# Mutating an antibody Fv against a cyanobacterial PH domain-containing protein

Target, a PH domain-containing protein from Cyanobacteriota (possibly a single domain of it): MVFKVTSPKFEQEFERWTDALEQAKELVPDCKGIFQEVRILEDGELVWVKDRFHRYPQFMGPGTYNRLARLFLQEDMEAEQVKQDDAS

Starting Fv: VH: EVQLVQSGAEVKKPGSSVKVSCKASGGTFSDSGFSWVRQAPGQGLEWMGVITPALGKINYAQKFQGRVTITADESTSTAYMELSSLRSEDTAVYYCARILTGKDYQSYWGQGTLVTVSS VL: NFMLTQPHSVSESPGKTVTISCTRSSGSIDEFYVQWYQQRPGSAPTTVIYETDKRASGVPDRFSGSIDSSSNSASLTISGLKTEDEADYYCQSFDGSTRYIVFGGGTKLTVL

Modelled complex:
């Protein structure tokens, strides 16, 4: 599963949704044209869009619920791993 | 090469409507916004509205809301602006401007279309 | 919801340098790109500066664009003025809250 983050001057692929989302959020402030936006594509399908006009990102395409569920589960697992590493 | 060619000058009576076309060539039509801007004689540029065909989004300046309709036809690479309930103060040159949304965020202008509203 | 204010006119001699200002009334000038358009008499506007400081294709390097956050303004600077530079110049930006395209009032440049 490949997540591709694109903006007018950036393009990179990621294996994990959460890494793609983190990069995409960092790019949004650089979209200084009225039609410029940051996109995330999952295996070529547009699944996330953010520009500087809308307050919230748009999630789209089949499987949006499953992508959000994976995001929450992955973040929970990573948070638990960081706590274990810090305690040891 | 990006080029925009607009339809010819028109003379209209008050109360009628006008529809101006703007045919685009070069680049990908769906990766553009199309803005409409008019200029009355001796005056500055006045923005009317914009359409982004790939996003299906249209935004009109408040002054023209309810009188202007902006559309696009991807199959002919043509954008349109229709202004209704024409008045003498609508006499102006009407321009389309193509805004590229990629890494070169640049605008290209049509040659302009003179619309004269008189009885 | 904001205005872009330009001087109504500026003039300067051939070979000299002129700067045309474009001041944003509220919010930050660096929020969105600023474009500059040149309109010679009887002609359609053409882009001279896009993305705030980039020259459009075919525009001489004596044209430059910049912004100054302290004065909340953009500037078009033309060095080595030529008589062919005599034109109206418009700045343009974008209002993020309304999604409007905003033009300045225009500046008539006279080359004397």

The site centered on a target loop running from Lys32 through Gly33, Ile34 and Phe35 to Gln36, with Arg52 and Phe53 alongside. In the starting design, VH Val50, Thr52, Ile99 and Thr101 surrounded target Phe35. VL Phe32 and Tyr33 lay against target Lys32, while VL Phe94, Arg99 and Ile101 covered the hydrophobic patch formed by target Ile34 and Phe53.

All structures and binding effects described here were computed, not measured. Residues are numbered sequentially along each chain, not by an antibody scheme. Each candidate was made from, and compared with, the best design so far, called the parent.

## 1. VH K57I

The VH K57I candidate was predicted to bind about as strongly as the parent. Lys57, in CDR-H2, had only grazed target His54, and isoleucine made no lasting contact. The lysine apparently contributed little in this pose, and the parent was kept.

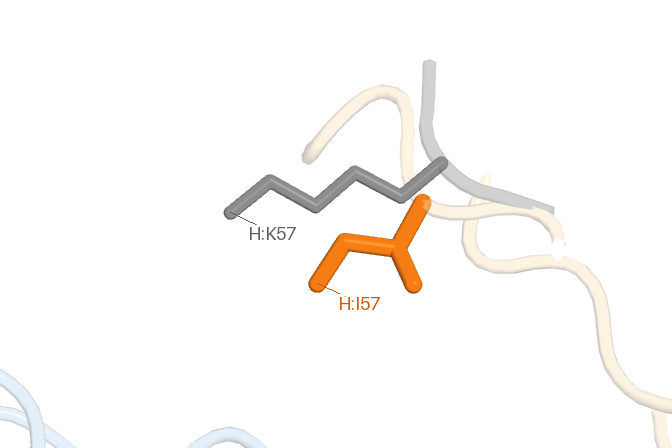
VH K57I, with the old side chain gray and the new one orange; target residues, blue in close-ups, are too distant to appear here. The close-ups each come from a single predicted structure, whose polar contacts are dashed; the text counts only contacts that most of the models share.

## 2. VL G96F

The VL G96F variant was predicted to bind far less tightly than the parent. Gly96, in CDR-L3, had brushed target Phe53, but the variant could not be placed on the target reliably. A neighboring aromatic ring does not guarantee stacking: there may have been no room for phenylalanine, or the loop may have needed the flexibility of glycine. The mutation was discarded.

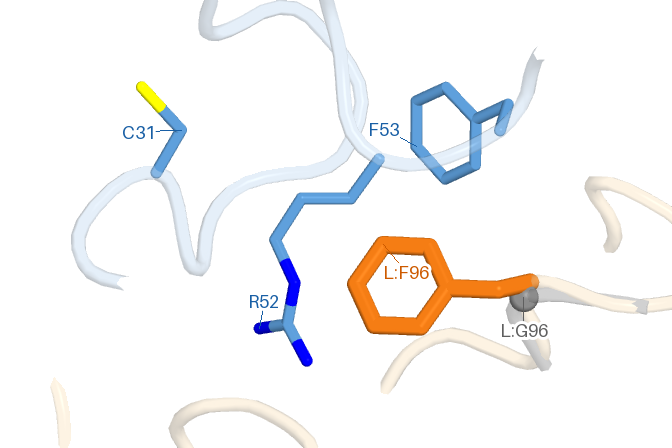
VL G96F laid onto the parent's pose, with target Cys31, Arg52 and Phe53.

## 3. VH I99Y/VL Y33H

The computed effect of VH I99Y/VL Y33H was unfavorable, and the pair was dropped. In the parent, Ile99 of CDR-H3 rested on target Phe35. Tyr33 of CDR-L1 lay over target Lys32 and Gly33, with a backbone-to-backbone hydrogen bond to that lysine. The candidate gave no dependable pose. Tyrosine may have crowded target Phe35, or the smaller, more polar histidine may have covered the loop poorly.

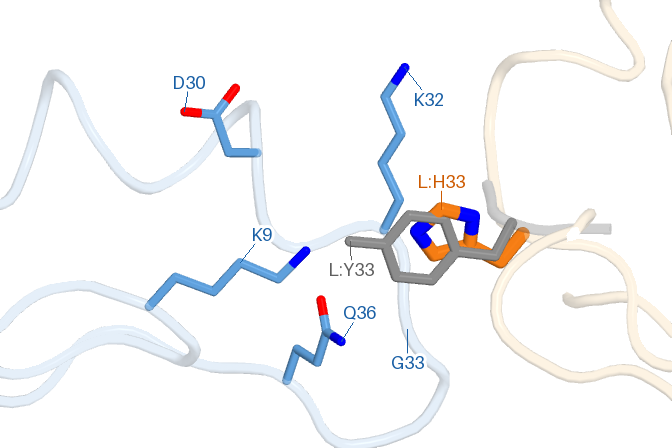
VL Y33H with target Lys9, Asp30, Lys32, Gly33 and Gln36.

## 4. VH L55K/VL F94Y

With VH L55K/VL F94Y, predicted binding was about as strong as the parent's. Leu55 of CDR-H2 had no steady partner, whereas lysine formed a salt bridge with target Glu37. In CDR-L3, Tyr94 kept the phenylalanine's contact with target Ile34 but lost target Phe53, and VL Arg99 gained a hydrogen bond to target His54. Gains and losses may have canceled, or the new polar contacts may have been worth little in competition with water. Neither mutation was kept.

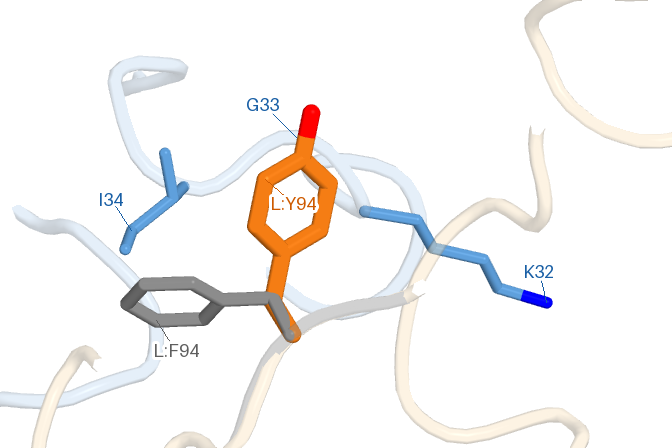
VL F94Y with target Lys32, Gly33 and Ile34, the parent laid onto the new pose.

## 5. VH K103F/VL R99I

The VH K103F/VL R99I variant was modeled as binding less tightly than the parent and was set aside. Lys103 of CDR-H3 had lightly touched target Pro8 and Lys9, and Arg99 of CDR-L3 had leaned on target Phe53. Both mutations replaced a flexible, charged side chain with a hydrophobic one, which may suit these positions poorly. No convincing complex emerged, and the loss could not be assigned to either change.

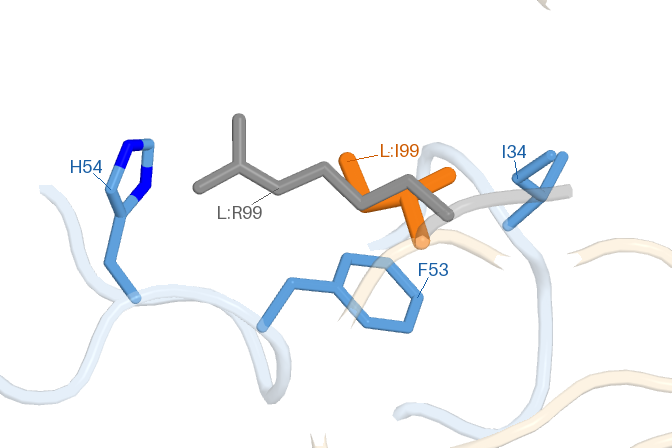
VL R99I with target Ile34, Phe53 and His54.

## 6. VH V50F/VL Y33E

VH V50F/VL Y33E was predicted to be unfavorable, so the parent stood. The candidate's pose was uncertain, leaving only the old contacts as a guide. Val50 of CDR-H2 already touched target Phe35, so a larger ring might not have fitted. Glutamate at VL position 33 could in principle pair with target Lys32, but it removed the aromatic surface that had covered that lysine and the adjacent glycine.

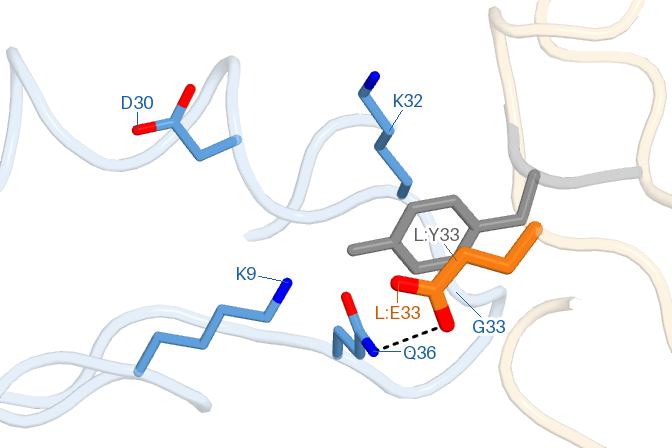
VL Y33E with target Lys9, Asp30, Lys32, Gly33 and Gln36.

## 7. VH K103W

The VH K103W candidate was expected to bind more weakly than the parent and was not retained. The lysine had made only glancing contact with target Pro8 and Lys9, yet tryptophan left the Fv without a well-defined pose. Together with candidate 5, this suggested that a bulky aromatic group was poorly tolerated at this point in CDR-H3.

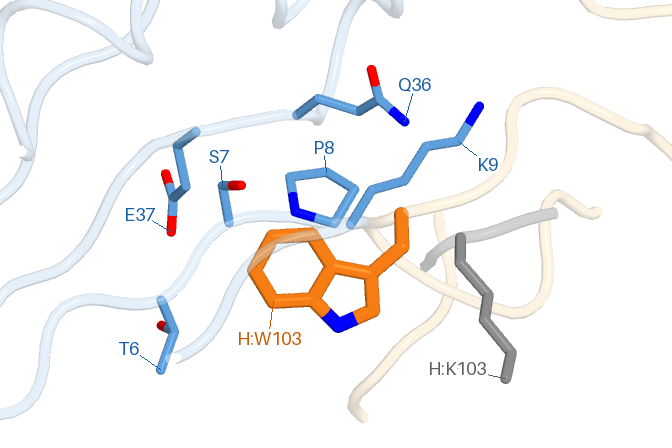
VH K103W laid onto the parent's pose, near target residues including Pro8, Lys9, Gln36 and Glu37.

## 8. VH I99V

The VH I99V variant was predicted to bind about as tightly as the parent. Valine, one carbon smaller, still reached target Phe35. VH Lys57 now met target His54, VH Tyr105 met target Pro8, and VL Tyr33 met target Gln36. In exchange, VH Tyr105 lost its contact with target Gly33 and its hydrogen bond to the target Ile34 backbone, and VH Gly102 lost its backbone hydrogen bond to target Gln36. The trade appeared even, and isoleucine stayed.

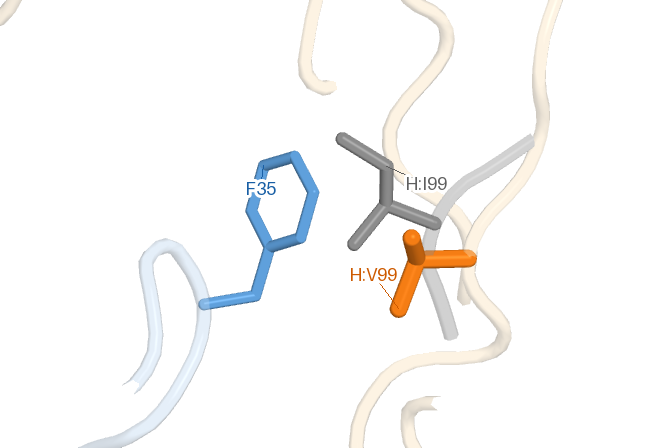
VH I99V with target Phe35, the parent laid onto the new pose.

## 9. VL Y33S

For VL Y33S, the prediction was unfavorable, and tyrosine was retained. Serine could in principle make the same backbone hydrogen bond to target Lys32, yet no reliable pose was found. Because this mutation came alone, it suggested that the tyrosine side chain itself mattered, probably by lying flat over target Lys32 and Gly33.

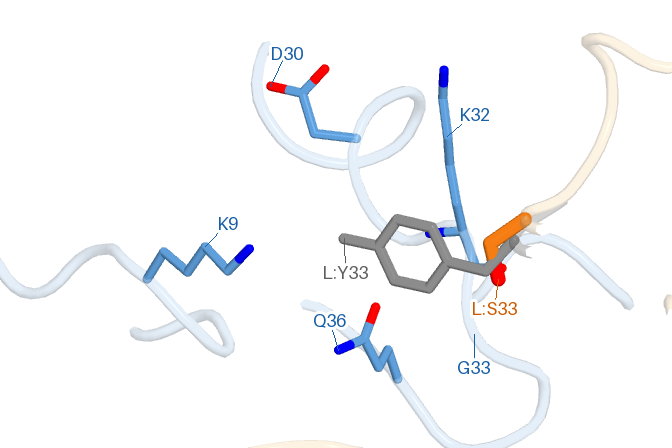
VL Y33S laid onto the parent's pose, with target Lys9, Asp30, Lys32, Gly33 and Gln36.

## 10. VH T101L/Y105F

With VH T101L/Y105F, computed binding was weaker than the parent's, and the pair was not adopted. Both positions lie in CDR-H3. VH Thr101 had touched target Phe35, while VH Tyr105 had covered target Gly33 and Gln36 and hydrogen-bonded to the target Ile34 backbone. Leucine added bulk and phenylalanine removed a hydroxyl, but the pose was too uncertain to show the consequences of either.

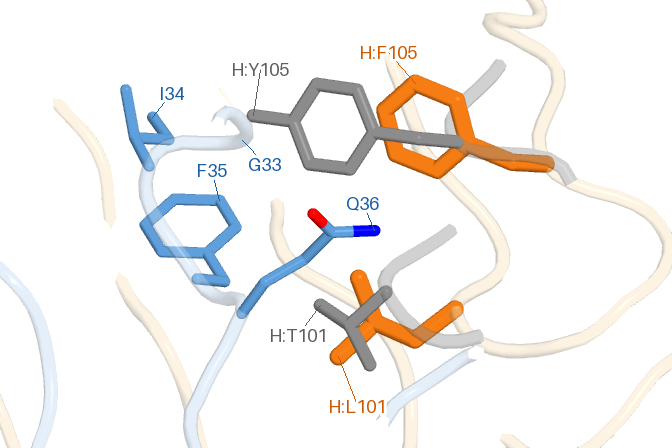
VH T101L/Y105F laid onto the parent's pose, with target Gly33, Ile34, Phe35 and Gln36.

## 11. VH T52S

The VH T52S variant was predicted to bind far more tightly than the parent, and it became the new parent. Serine kept this CDR-H2 position in contact with target Phe35 while shedding a methyl group. VH Leu55 now also reached target Phe35, VH Tyr105 settled against target Ile34, and VL Phe94 met target Gly33. Meanwhile, VH Ile99 lost touch with target Phe35, as did VL Ile101 with target Ile34.

Removing the branch plausibly let the target's ring seat better against CDR-H2. A very small change beside a central hydrophobic residue had rearranged the modeled packing in both chains.

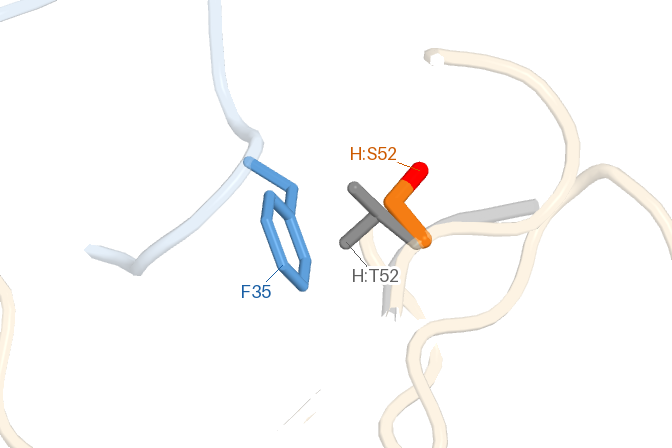
VH T52S with target Phe35, the earlier design laid onto the new pose.

## 12. VH K57D/VL Y33P

VH K57D/VL Y33P was computed to be strongly unfavorable and was discarded. In the new parent, VH Lys57 formed a salt bridge with target Asp51, which an aspartate would be expected to repel. Proline at VL position 33 removed the aromatic ring and the backbone NH, and may have disrupted the hydrogen bond to target Lys32. No trustworthy pose was obtained, and either mutation could have been responsible.

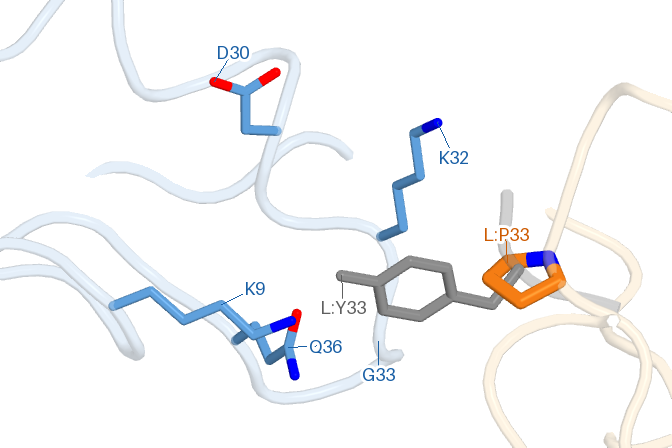
VL Y33P with target Lys9, Asp30, Lys32, Gly33 and Gln36.

## 13. VH V50L/VL Y33W

The VH V50L/VL Y33W candidate was predicted to bind much more weakly than the parent, which was kept. VH Leu50 still touched target Phe35. VL Trp33 preserved the tyrosine's hydrogen bond and packing with target Lys32 and extended onto target Gly33 and Gln36. However, the backbones of VH Thr101 and Gly102 lost their hydrogen bonds to target Gln36, and VL Phe94 left target Gly33. The added bulk may have displaced interactions worth more than those it created.

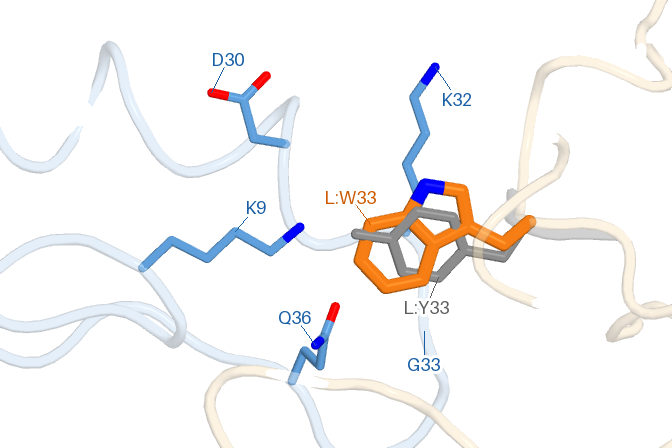
VL Y33W with target Lys9, Asp30, Lys32, Gly33 and Gln36.

## 14. VH Y105F/VL F94V

The VH Y105F/VL F94V variant was modeled as binding more tightly than the parent, and both mutations were carried forward. VH Phe105 still covered target Gly33, Ile34 and Gln36, without the tyrosine's hydrogen bond. VL Val94 kept target Phe53 but gave up target Gly33 and Ile34. VH Ile99 now reached target Ile34, and VL Arg99 traded a hydrogen bond to target His54 for packing against target Ile34 and Phe35.

The smaller side chains may have let their neighbors close around the loop, although neither mutation could be credited alone. Y105F had also appeared in candidate 10, so its presence in an unfavorable pair had not ruled it out.

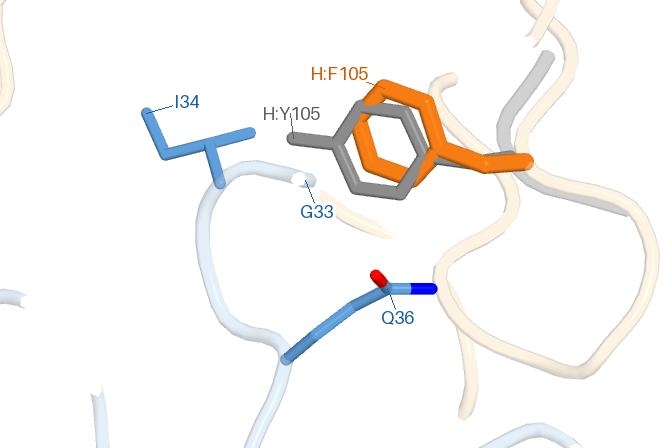
VH Y105F with target Gly33, Ile34 and Gln36.

## 15. VH K103P

VH K103P had essentially no predicted effect and was not adopted. In this parent, the VH Lys103 backbone hydrogen-bonded to the backbone of target Pro8. Proline lost that bond but rested against the same residue, which perhaps compensated. The positive charge therefore seemed dispensable, at least in this parent.

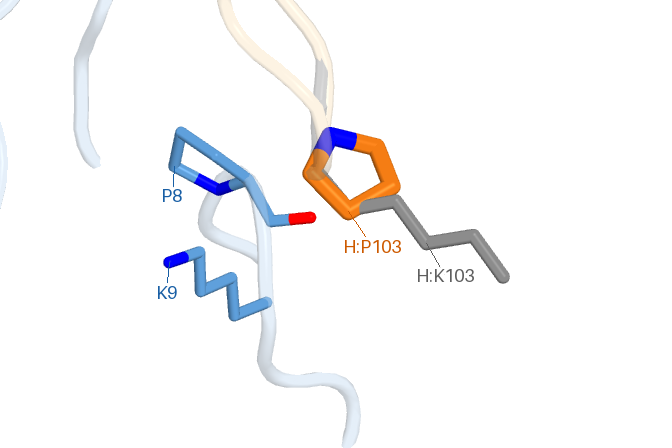
VH K103P with target Pro8 and Lys9.

## The resulting design

The best design was candidate 14, carrying VH T52S/Y105F and VL F94V. It had a confidently modeled interface and was predicted to bind far more strongly than the starting Fv.

Final Fv: VH: EVQLVQSGAEVKKPGSSVKVSCKASGGTFSDSGFSWVRQAPGQGLEWMGVISPALGKINYAQKFQGRVTITADESTSTAYMELSSLRSEDTAVYYCARILTGKDFQSYWGQGTLVTVSS VL: NFMLTQPHSVSESPGKTVTISCTRSSGSIDEFYVQWYQQRPGSAPTTVIYETDKRASGVPDRFSGSIDSSSNSASLTISGLKTEDEADYYCQSVDGSTRYIVFGGGTKLTVL

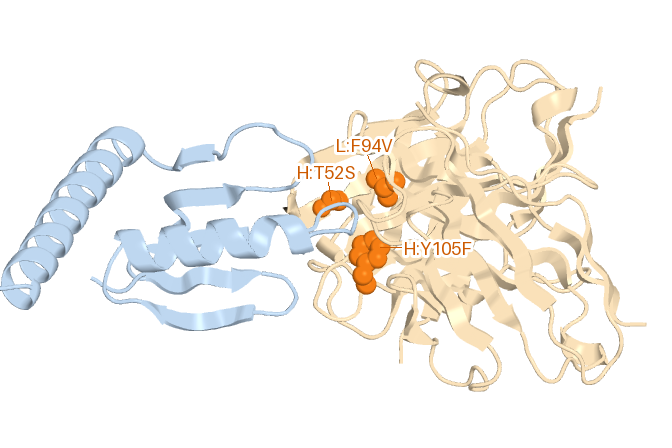
The whole final complex, with the target pale blue, the Fv pale orange and the side chains that differ from the start as orange spheres.

## What the target asks of a binder

The predictions favored compact side chains around target Phe35, especially serine at VH 52, alongside VH Val50, Leu55 and Thr101. Isoleucine and valine both served at VH 99. Over target Gly33, Ile34 and Phe53, they favored VH Phe105 paired with VL Val94, supported by VL Arg99. At target Lys32, they favored keeping VL Tyr33, since every candidate that replaced it fared worse, although only serine was tried alone.

The preferred model also had backbone hydrogen bonds from VH Thr101 and Gly102 to target Gln36, and from CDR-L1 to target Lys32 and Arg52. Salt bridges joined VH Lys57 and VL Arg99 to target Asp51, and VL Glu51 to target Lys9.

The predictions disfavored large aromatic residues at VL 96 and VH 103. On the weaker evidence of paired mutations, they also disfavored a negative charge at VH 57 and extra bulk at VH 50, 99 or 101, where target Phe35 appeared to need room.